# Mutating a minibinder against methylthioribulose-1-phosphate dehydratase

The target is bacterial methylthioribulose-1-phosphate dehydratase.

Target sequence: MTELEKKIEDAIWVAKELFERGKATGSSANLSFKHDGCIYITGSGTCFGRLTPESFSKVDETGAWEGEKPSKELPLHKIYYEKSENIKAVIHTHSFYSVMYTFLQHSQTKDIVPDHTPYLKMKVGTIGLVPYAAPGSEELFSYFKKAVPYSDAFLLAQHGSVVGGKTIMDAFFGIEELEESCKIAWTLRGNKIL

Starting binder sequence: SEMEEKALEAILSLSDEDLDSVEKNLEERMKKHPGDGSFFSFFSDDDDSSSSSSSGAISYPEFFELVREVKEKRKEEKQQQ

A model of the two together, with the target as the first chain:
């Protein structure tokens, strides 16, 4: 099995697990990984529960692509990859508690998810809040670009989450930890902590 | 619906202050982006969908109504105490 074939296999598995766990409904999520200077990203209109190797778009450094038409949110992935050469995979989902948490008031935007457990910080780091803009818009990409230097992963207000990693598996572990941490934070805000 | 029940459960635990924040952000979102019909959806990643709620989705107006109903019920309960 080639390195590319293994990365595709892992990406398909991750997408299926996110779909089966209710974190990536319909065709709204997208993920990508880097290989030999290209970005492999899920195609527009694809469903995480039904990915095949043919579901991916291969995007080169010029922005030219082969295969499926890339997700319209490709610019989020490209901006994230510019943050660090160590980032080799990016996952974007619209999971429930990640979105719900963005509706609350936050006094700062660079690390908005509290450390109720140590695991979010250990696996991911700080969680930035990106202001709302229409999904797929230039305004969203501009806001994201401004936020990227100041946090390790991101909640897009009233939209979803974006988590990178050194591998697709690390990005998966991170985005699941983020959703669970948002659920804990949401739940504990409504209850007095003893 | 299943998503409507999940959304209701999530907001029932909020403080009055946090519930006010959710309401305000929903109202601002609906005013600023009136074409957004779904909060969580099975539809494509094309965000200009005009479809109403399905079994796996709740609309922003529906979620806003849930928030308003919870606030009204809390107001009634405080008047009874």
């Amino acid at each position: 099995m080639t390195e590319l074939e293994k990365k595709i296999e892992d990406a398909i598995w991750v997408a299926k697990e996110l779909f089966e766990r209710g974190k990536a409904t319909g065709s709204s999520a997208n993920l990508s990984f880097k290989h030999d200077g290209c970005i492999y990203i899920t195609g527009s209109g694809t469903c995480f529960g039904r990915l095949t190797p043919e579901s991916f778009s291969k995007v080169d450094e010029t922005g030219a692509w082969e295969g499926e038409k890339p997700s319209k949110e490709l610019p989020l992935h490209k901006i994230y990859y510019e943050k660090s050469e160590n980032i080799k995979a990016v996952i974007h989902t619209h999971s429930f508690y990640s979105v719900m948490y963005t509706f609350l008031q936050h006094s700062q935007t660079k690390d908005i998810v509290p450390d109720h457990t140590p695991y979010l910080k250990m696996k991911v780091g700080t969680i930035g809040l990106v202001p709302y803009a229409a999904p797929g818009s230039e305004e969203l990409f501009s806001y994201f670009k401004k936020a990227v230097p100041y946090s390790d992963a991101f909640l897009l207000a009233q939209h979803g989450s974006v988590v990178g990693g050194k591998t697709i598996m690390d990005a998966f572990f991170g985005i699941e930890e983020l959703e669970e941490s948002c659920k804990i934070a949401w739940t504990l805000r409504g209850n007095k902590i003893l | 619906s299943e998503m409507e029940e999940k959304a209701l459960e999530a907001i029932l635990s909020l403080s009055d202050e946090d519930l006010d924040s959710v309401e305000k952000n929903l109202e601002e979102r609906m005013k600023k982006h009136p074409g957004d019909g779904s909060f969580f959806s099975f539809f494509s990643d094309d965000d200009d969908s005009s479809s109403s709620s399905s079994s796996g989705a709740i609309s922003y107006p529906e979620f806003f109504e849930l928030v308003r109903e919870v606030k009204e019920k809390r107001k009634e309960e405080k008047q009874q105490q």

Every structure and binding outcome here is a computed prediction, not an assay result.

## S13I

Q: Binder S13, in the first helix, only grazes target W186 and G190. What does isoleucine do here?

A: Computed binding goes up, and this mutant becomes the running best. I13 rests against target T187, and binder D18 gains contact with target R189. The larger, nonpolar side chain probably covers surface that serine leaves exposed.

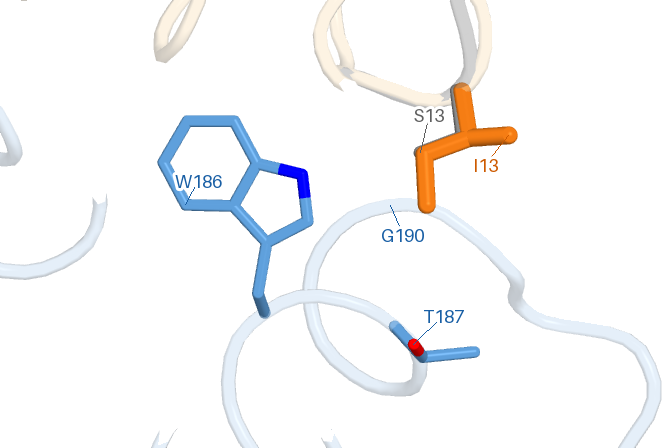
S13I near target W186, T187 and G190, with the old side chain gray, the new one orange and target residues blue. The close-ups each come from a single predicted structure, whose polar contacts are dashed; the text goes by what most predictions agree on, which may be fewer bonds.

## F39Q

Q: In the running best, binder loop residue F39 has no stable target contact. What if it becomes glutamine?

A: Computed binding hardly moves, so F39 stays. The binder shifts, but Q39 finds no lasting partner either, which may explain the indifference.

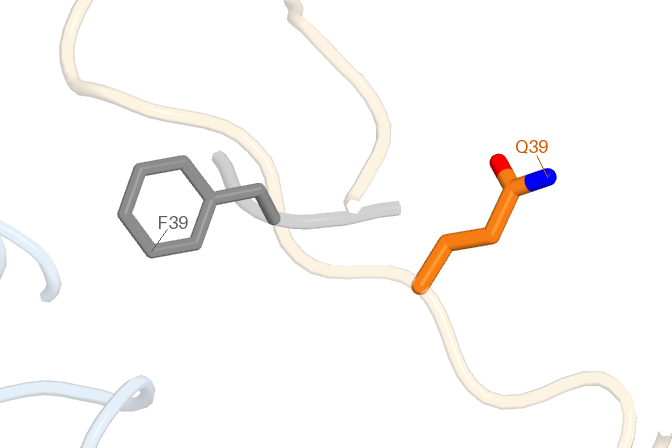
F39Q, with the old binder overlaid on the new pose and no target residue close enough to draw.

## R29S and F42N

Q: Binder R29, in the second helix, lies against target Y132 and Q158 and hydrogen-bonds to both, while loop residue F42 brushes target T25. How do serine and asparagine compare?

A: The pair is predicted to be harmless but no help, and is dropped. S29 keeps only the bond to Q158, while N42 bonds to the backbone of target G26. Gains may offset losses.

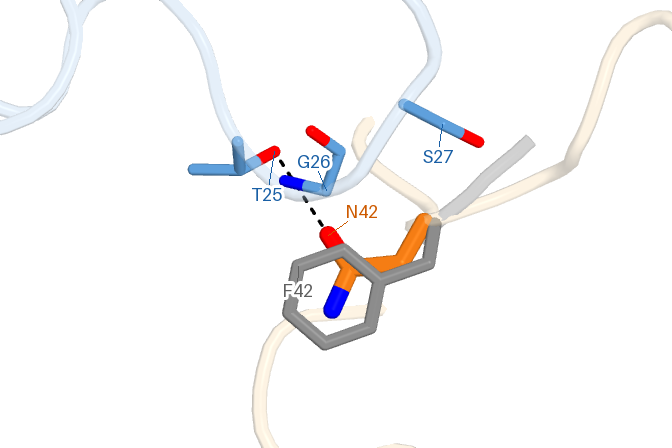
F42N beside target T25, G26 and S27.

## F40M

Q: Binder loop residue F40 leans on target V99. Does methionine change anything?

A: Predicted binding stays level, and the running best stands. M40 also meets V99, apparently trading one hydrophobic contact for another.

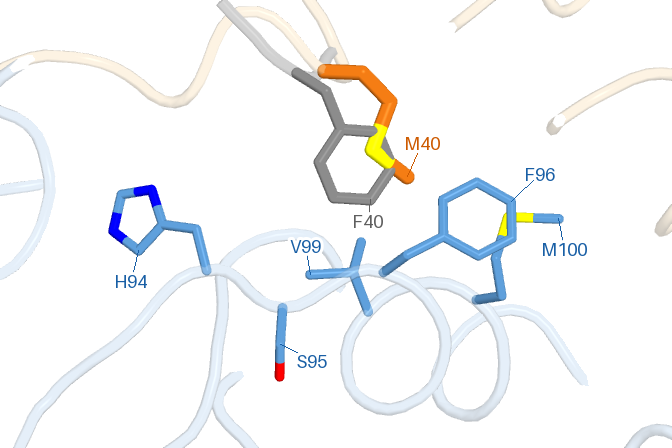
F40M with target H94, S95, F96, V99 and M100.

## A7V

Q: Binder A7, in the first helix, just reaches target F96. What follows from valine?

A: This mutant is predicted to bind better and takes over as the running best. V7 sits against the F96 ring, where its extra methyl groups plausibly improve the fit. The pose also shifts, bringing binder L14 to target L104 and binder F63 to target F103.

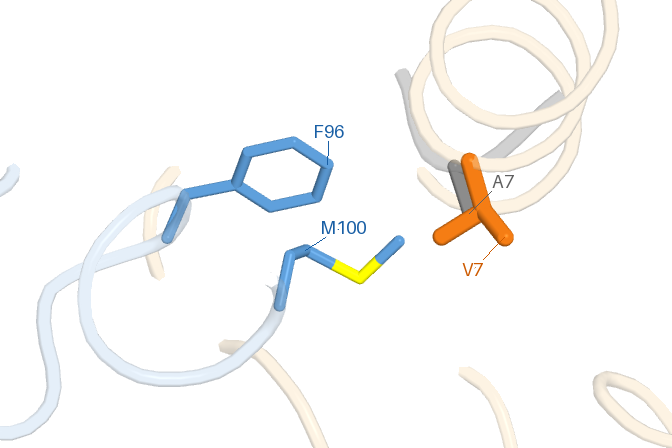
A7V beside target F96 and M100.

## S15P and F40M

Q: In the current pose, neither of the binder's loop residues S15 and F40 holds a steady target contact. What happens with proline and methionine?

A: Computed binding rises, and both mutations join the running best. In a shifted pose, P15 meets target R189, M40 nestles against target H94, S95, F96 and V99, and binder F39 engages target V99, M100 and F103.

Proline may stiffen its loop, while flexible methionine may adapt to the nonpolar patch. F40M alone was neutral, but before A7V, so neither mutation can claim the credit.

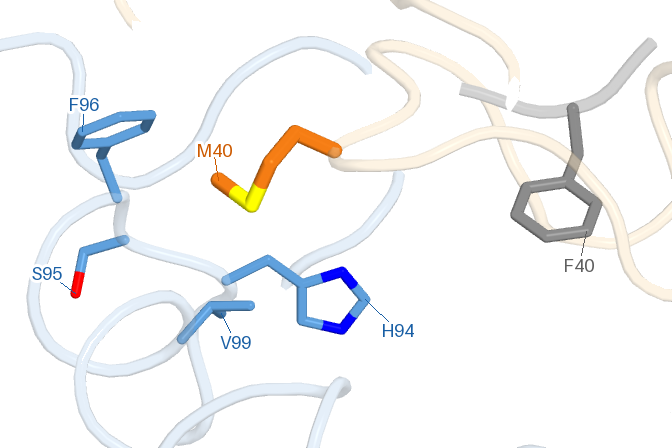
F40M near target H94, S95, F96 and V99, with the old binder overlaid on the new pose.

## K6Y and R29E

Q: Binder K6, in the first helix, lies on target F96, and binder R29 hydrogen-bonds to target Y132 and Q158. What do tyrosine and glutamate bring?

A: Computed binding goes down, and the pair is discarded. Y6 still touches F96, and E29 stays beside its partners but bonds to neither. As the pose moves, binder contacts with target F103, L104 and Y132 are lost while others form. The missing hydrogen bonds may matter, though K6Y could also be responsible.

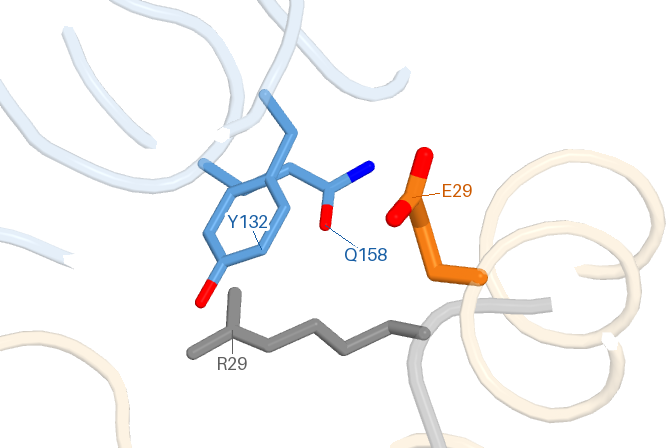
R29E with target Y132 and Q158.

## S21A

Q: Binder S21, in the second helix, touches target L104. How does alanine fare?

A: There is no appreciable predicted change, so serine remains. A21 touches L104 and also target Q105, suggesting that the hydroxyl contributes little.

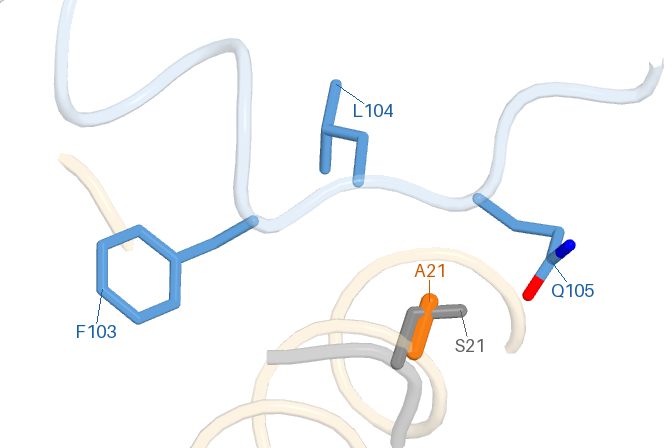
S21A near target F103, L104 and Q105.

## L26D

Q: Binder L26, also in the second helix, presses against target F103. What is the effect of aspartate?

A: The mutant is predicted to bind far worse and is set aside. D26 only skims target F103 and Q158. The binder repositions, its S21 and N25 lose their packing against target L104 and F103, and its R29 stops bonding to target Y132. A short, charged side chain is probably a poor replacement for leucine against an aromatic face.

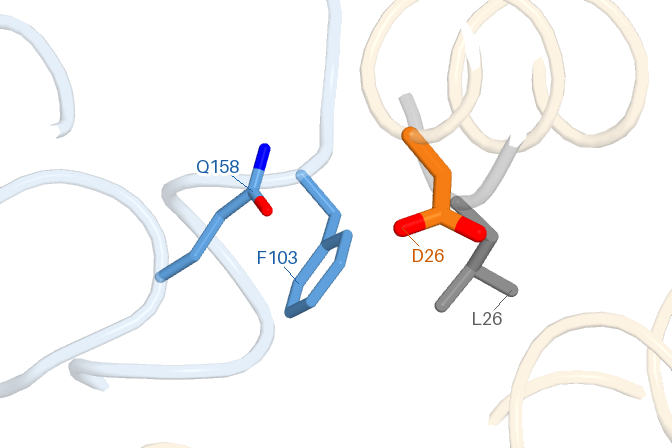
L26D beside target F103 and Q158.

## I11A and Y60E

Q: Binder I11, in the first helix, lightly touches target M100 and W186, as Y60 in the third does target F103 and Q158. What comes of alanine and glutamate?

A: Together they are predicted to be harmful, so neither is kept. Both new residues lack steady target contacts, binder M40 leaves target S95 and V99, and binder N25 no longer lies against target F103. One or both original side chains may brace the surrounding interface.

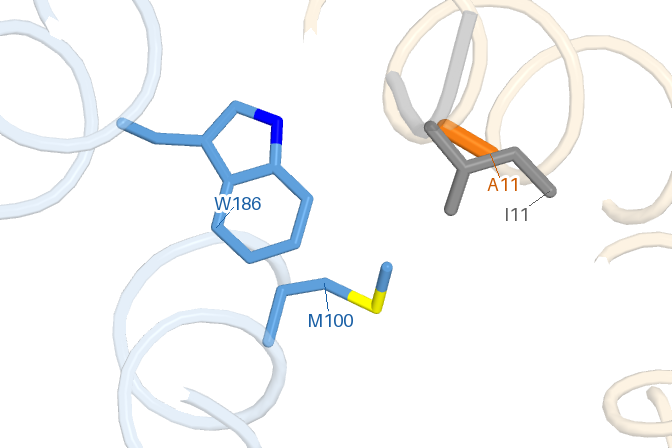
I11A near target M100 and W186.

## F42Y

Q: Binder F42 now rests on target T25 and shares a backbone hydrogen bond with target S27. Does tyrosine's hydroxyl matter?

A: Computed binding is essentially unchanged, and F42 stays. Y42 repeats the same contacts, so the hydroxyl seems to add nothing.

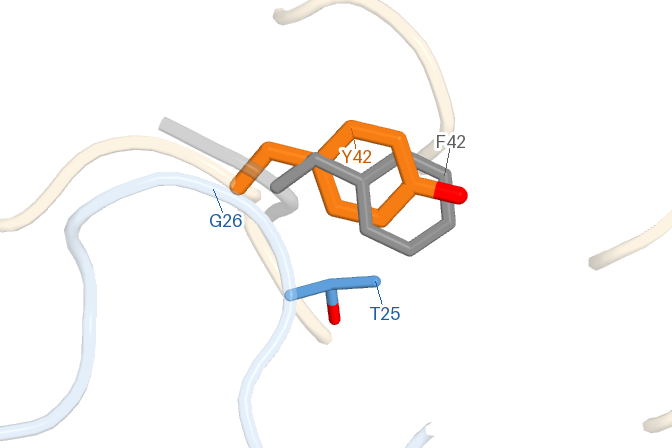
F42Y with target T25 and G26.

## K6R and S41A

Q: Binder K6 contacts target F96, and loop residue S41 grazes target T25 and S28. What about arginine and alanine?

A: The mutant is predicted to bind about as well and is not adopted. R6 keeps the F96 contact, probably because arginine, like lysine, has a hydrocarbon stem. A41 has no steady partner, and binder F42 loses its backbone bond to target S27 at no evident net cost.

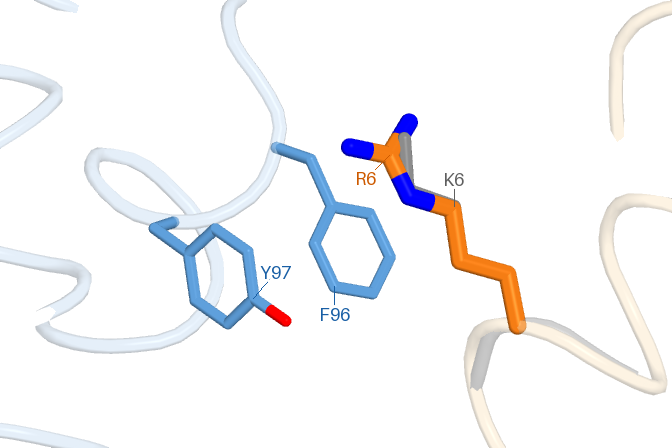
K6R beside target F96 and Y97.

## F42I

Q: Binder F42 meets target T25 through packing and target S27 through its backbone. What if isoleucine replaces the ring?

A: Predicted binding holds steady, as does the running best. I42 preserves both interactions and adds a backbone bond to target S28. With tyrosine, and asparagine alongside R29S, also tolerated, side-chain identity here seems to matter little.

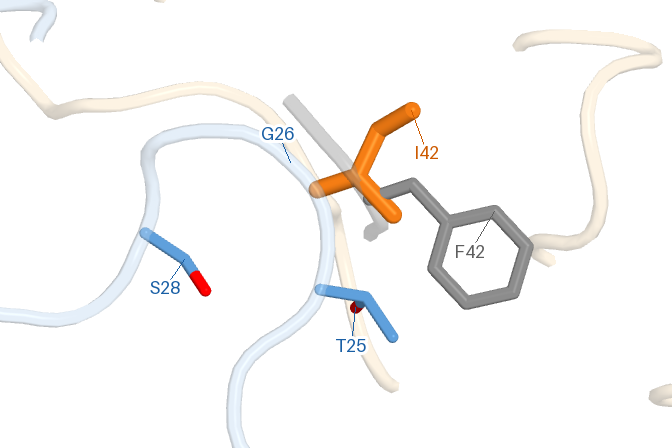
F42I with target T25, G26 and S28.

## D36T

Q: Binder loop residue D36 hydrogen-bonds to target Y132. Where does threonine leave things?

A: The mutation is predicted to be neutral and is not retained. T36 only brushes Y132, while binder D45 gains a bond to target S71 and leaves target P135. The original bond appears dispensable or compensated.

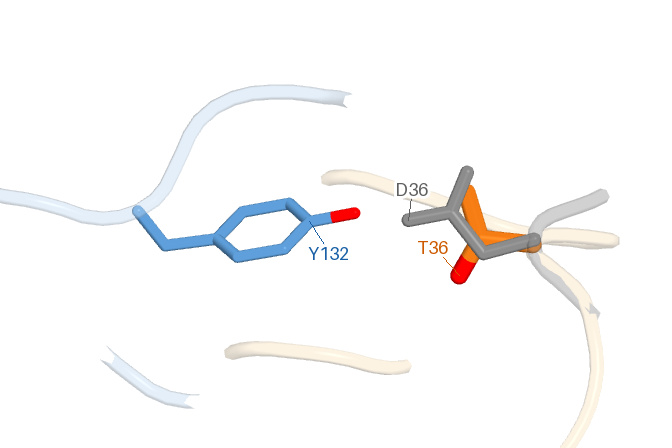
D36T beside target Y132.

## S44D

Q: Binder loop residue S44 hydrogen-bonds through its backbone to target S27. What does aspartate do?

A: Computed binding stays about the same, so serine is kept. D44 lies against target S28 instead, and binder D45 again leaves target P135. This serine-rich loop may accommodate several similar arrangements.

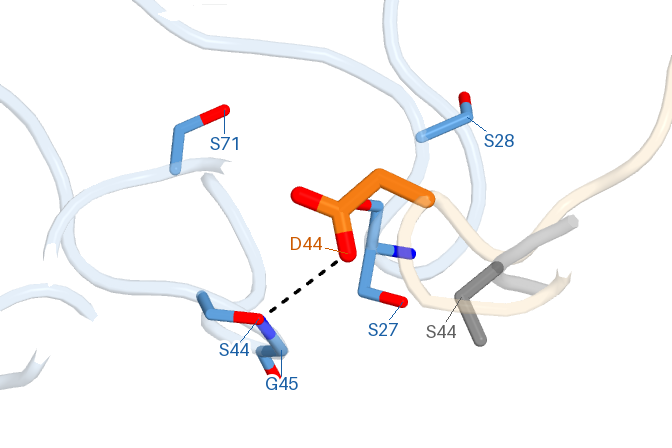
S44D among target S27, S28, S44, G45 and S71.

## The final design

The best design carries A7V, S13I, S15P and F40M. It is predicted to bind far better than the start, with a confidently modelled interface.

Final binder sequence: SEMEEKVLEAILILPDEDLDSVEKNLEERMKKHPGDGSFMSFFSDDDDSSSSSSSGAISYPEFFELVREVKEKRKEEKQQQ

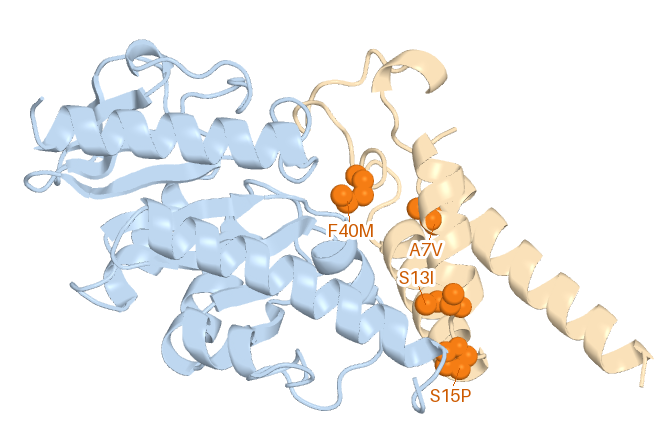
The final complex, with the target pale blue, the binder pale orange and side chains differing from the start as orange spheres.

## What this target wants

The predictions favor nonpolar cover for target F96, V99, M100, F103, L104 and W186. Binder V7 and I13, both larger and more hydrophobic than the residues they replace, each improve computed binding, at target F96 and at W186 and T187 respectively. Binder P15 and M40 are favored as a pair. Binder A10, L14, V22, L26, F39 and F63 supply further hydrophobic contact.

Around this patch, the model places a salt bridge from binder D18 to target R189, and hydrogen bonds from binder R29 to target Y132 and Q158, although serine at 29 is tolerated alongside F42N. Binder positions 21, 36, 42 and 44 accept the substitutions tried without predicted gain.

The predictions argue most strongly against aspartate at binder position 26, where leucine covers target F103. They also disfavor K6Y with R29E, and I11A with Y60E, a reminder that even light contacts may be worth preserving.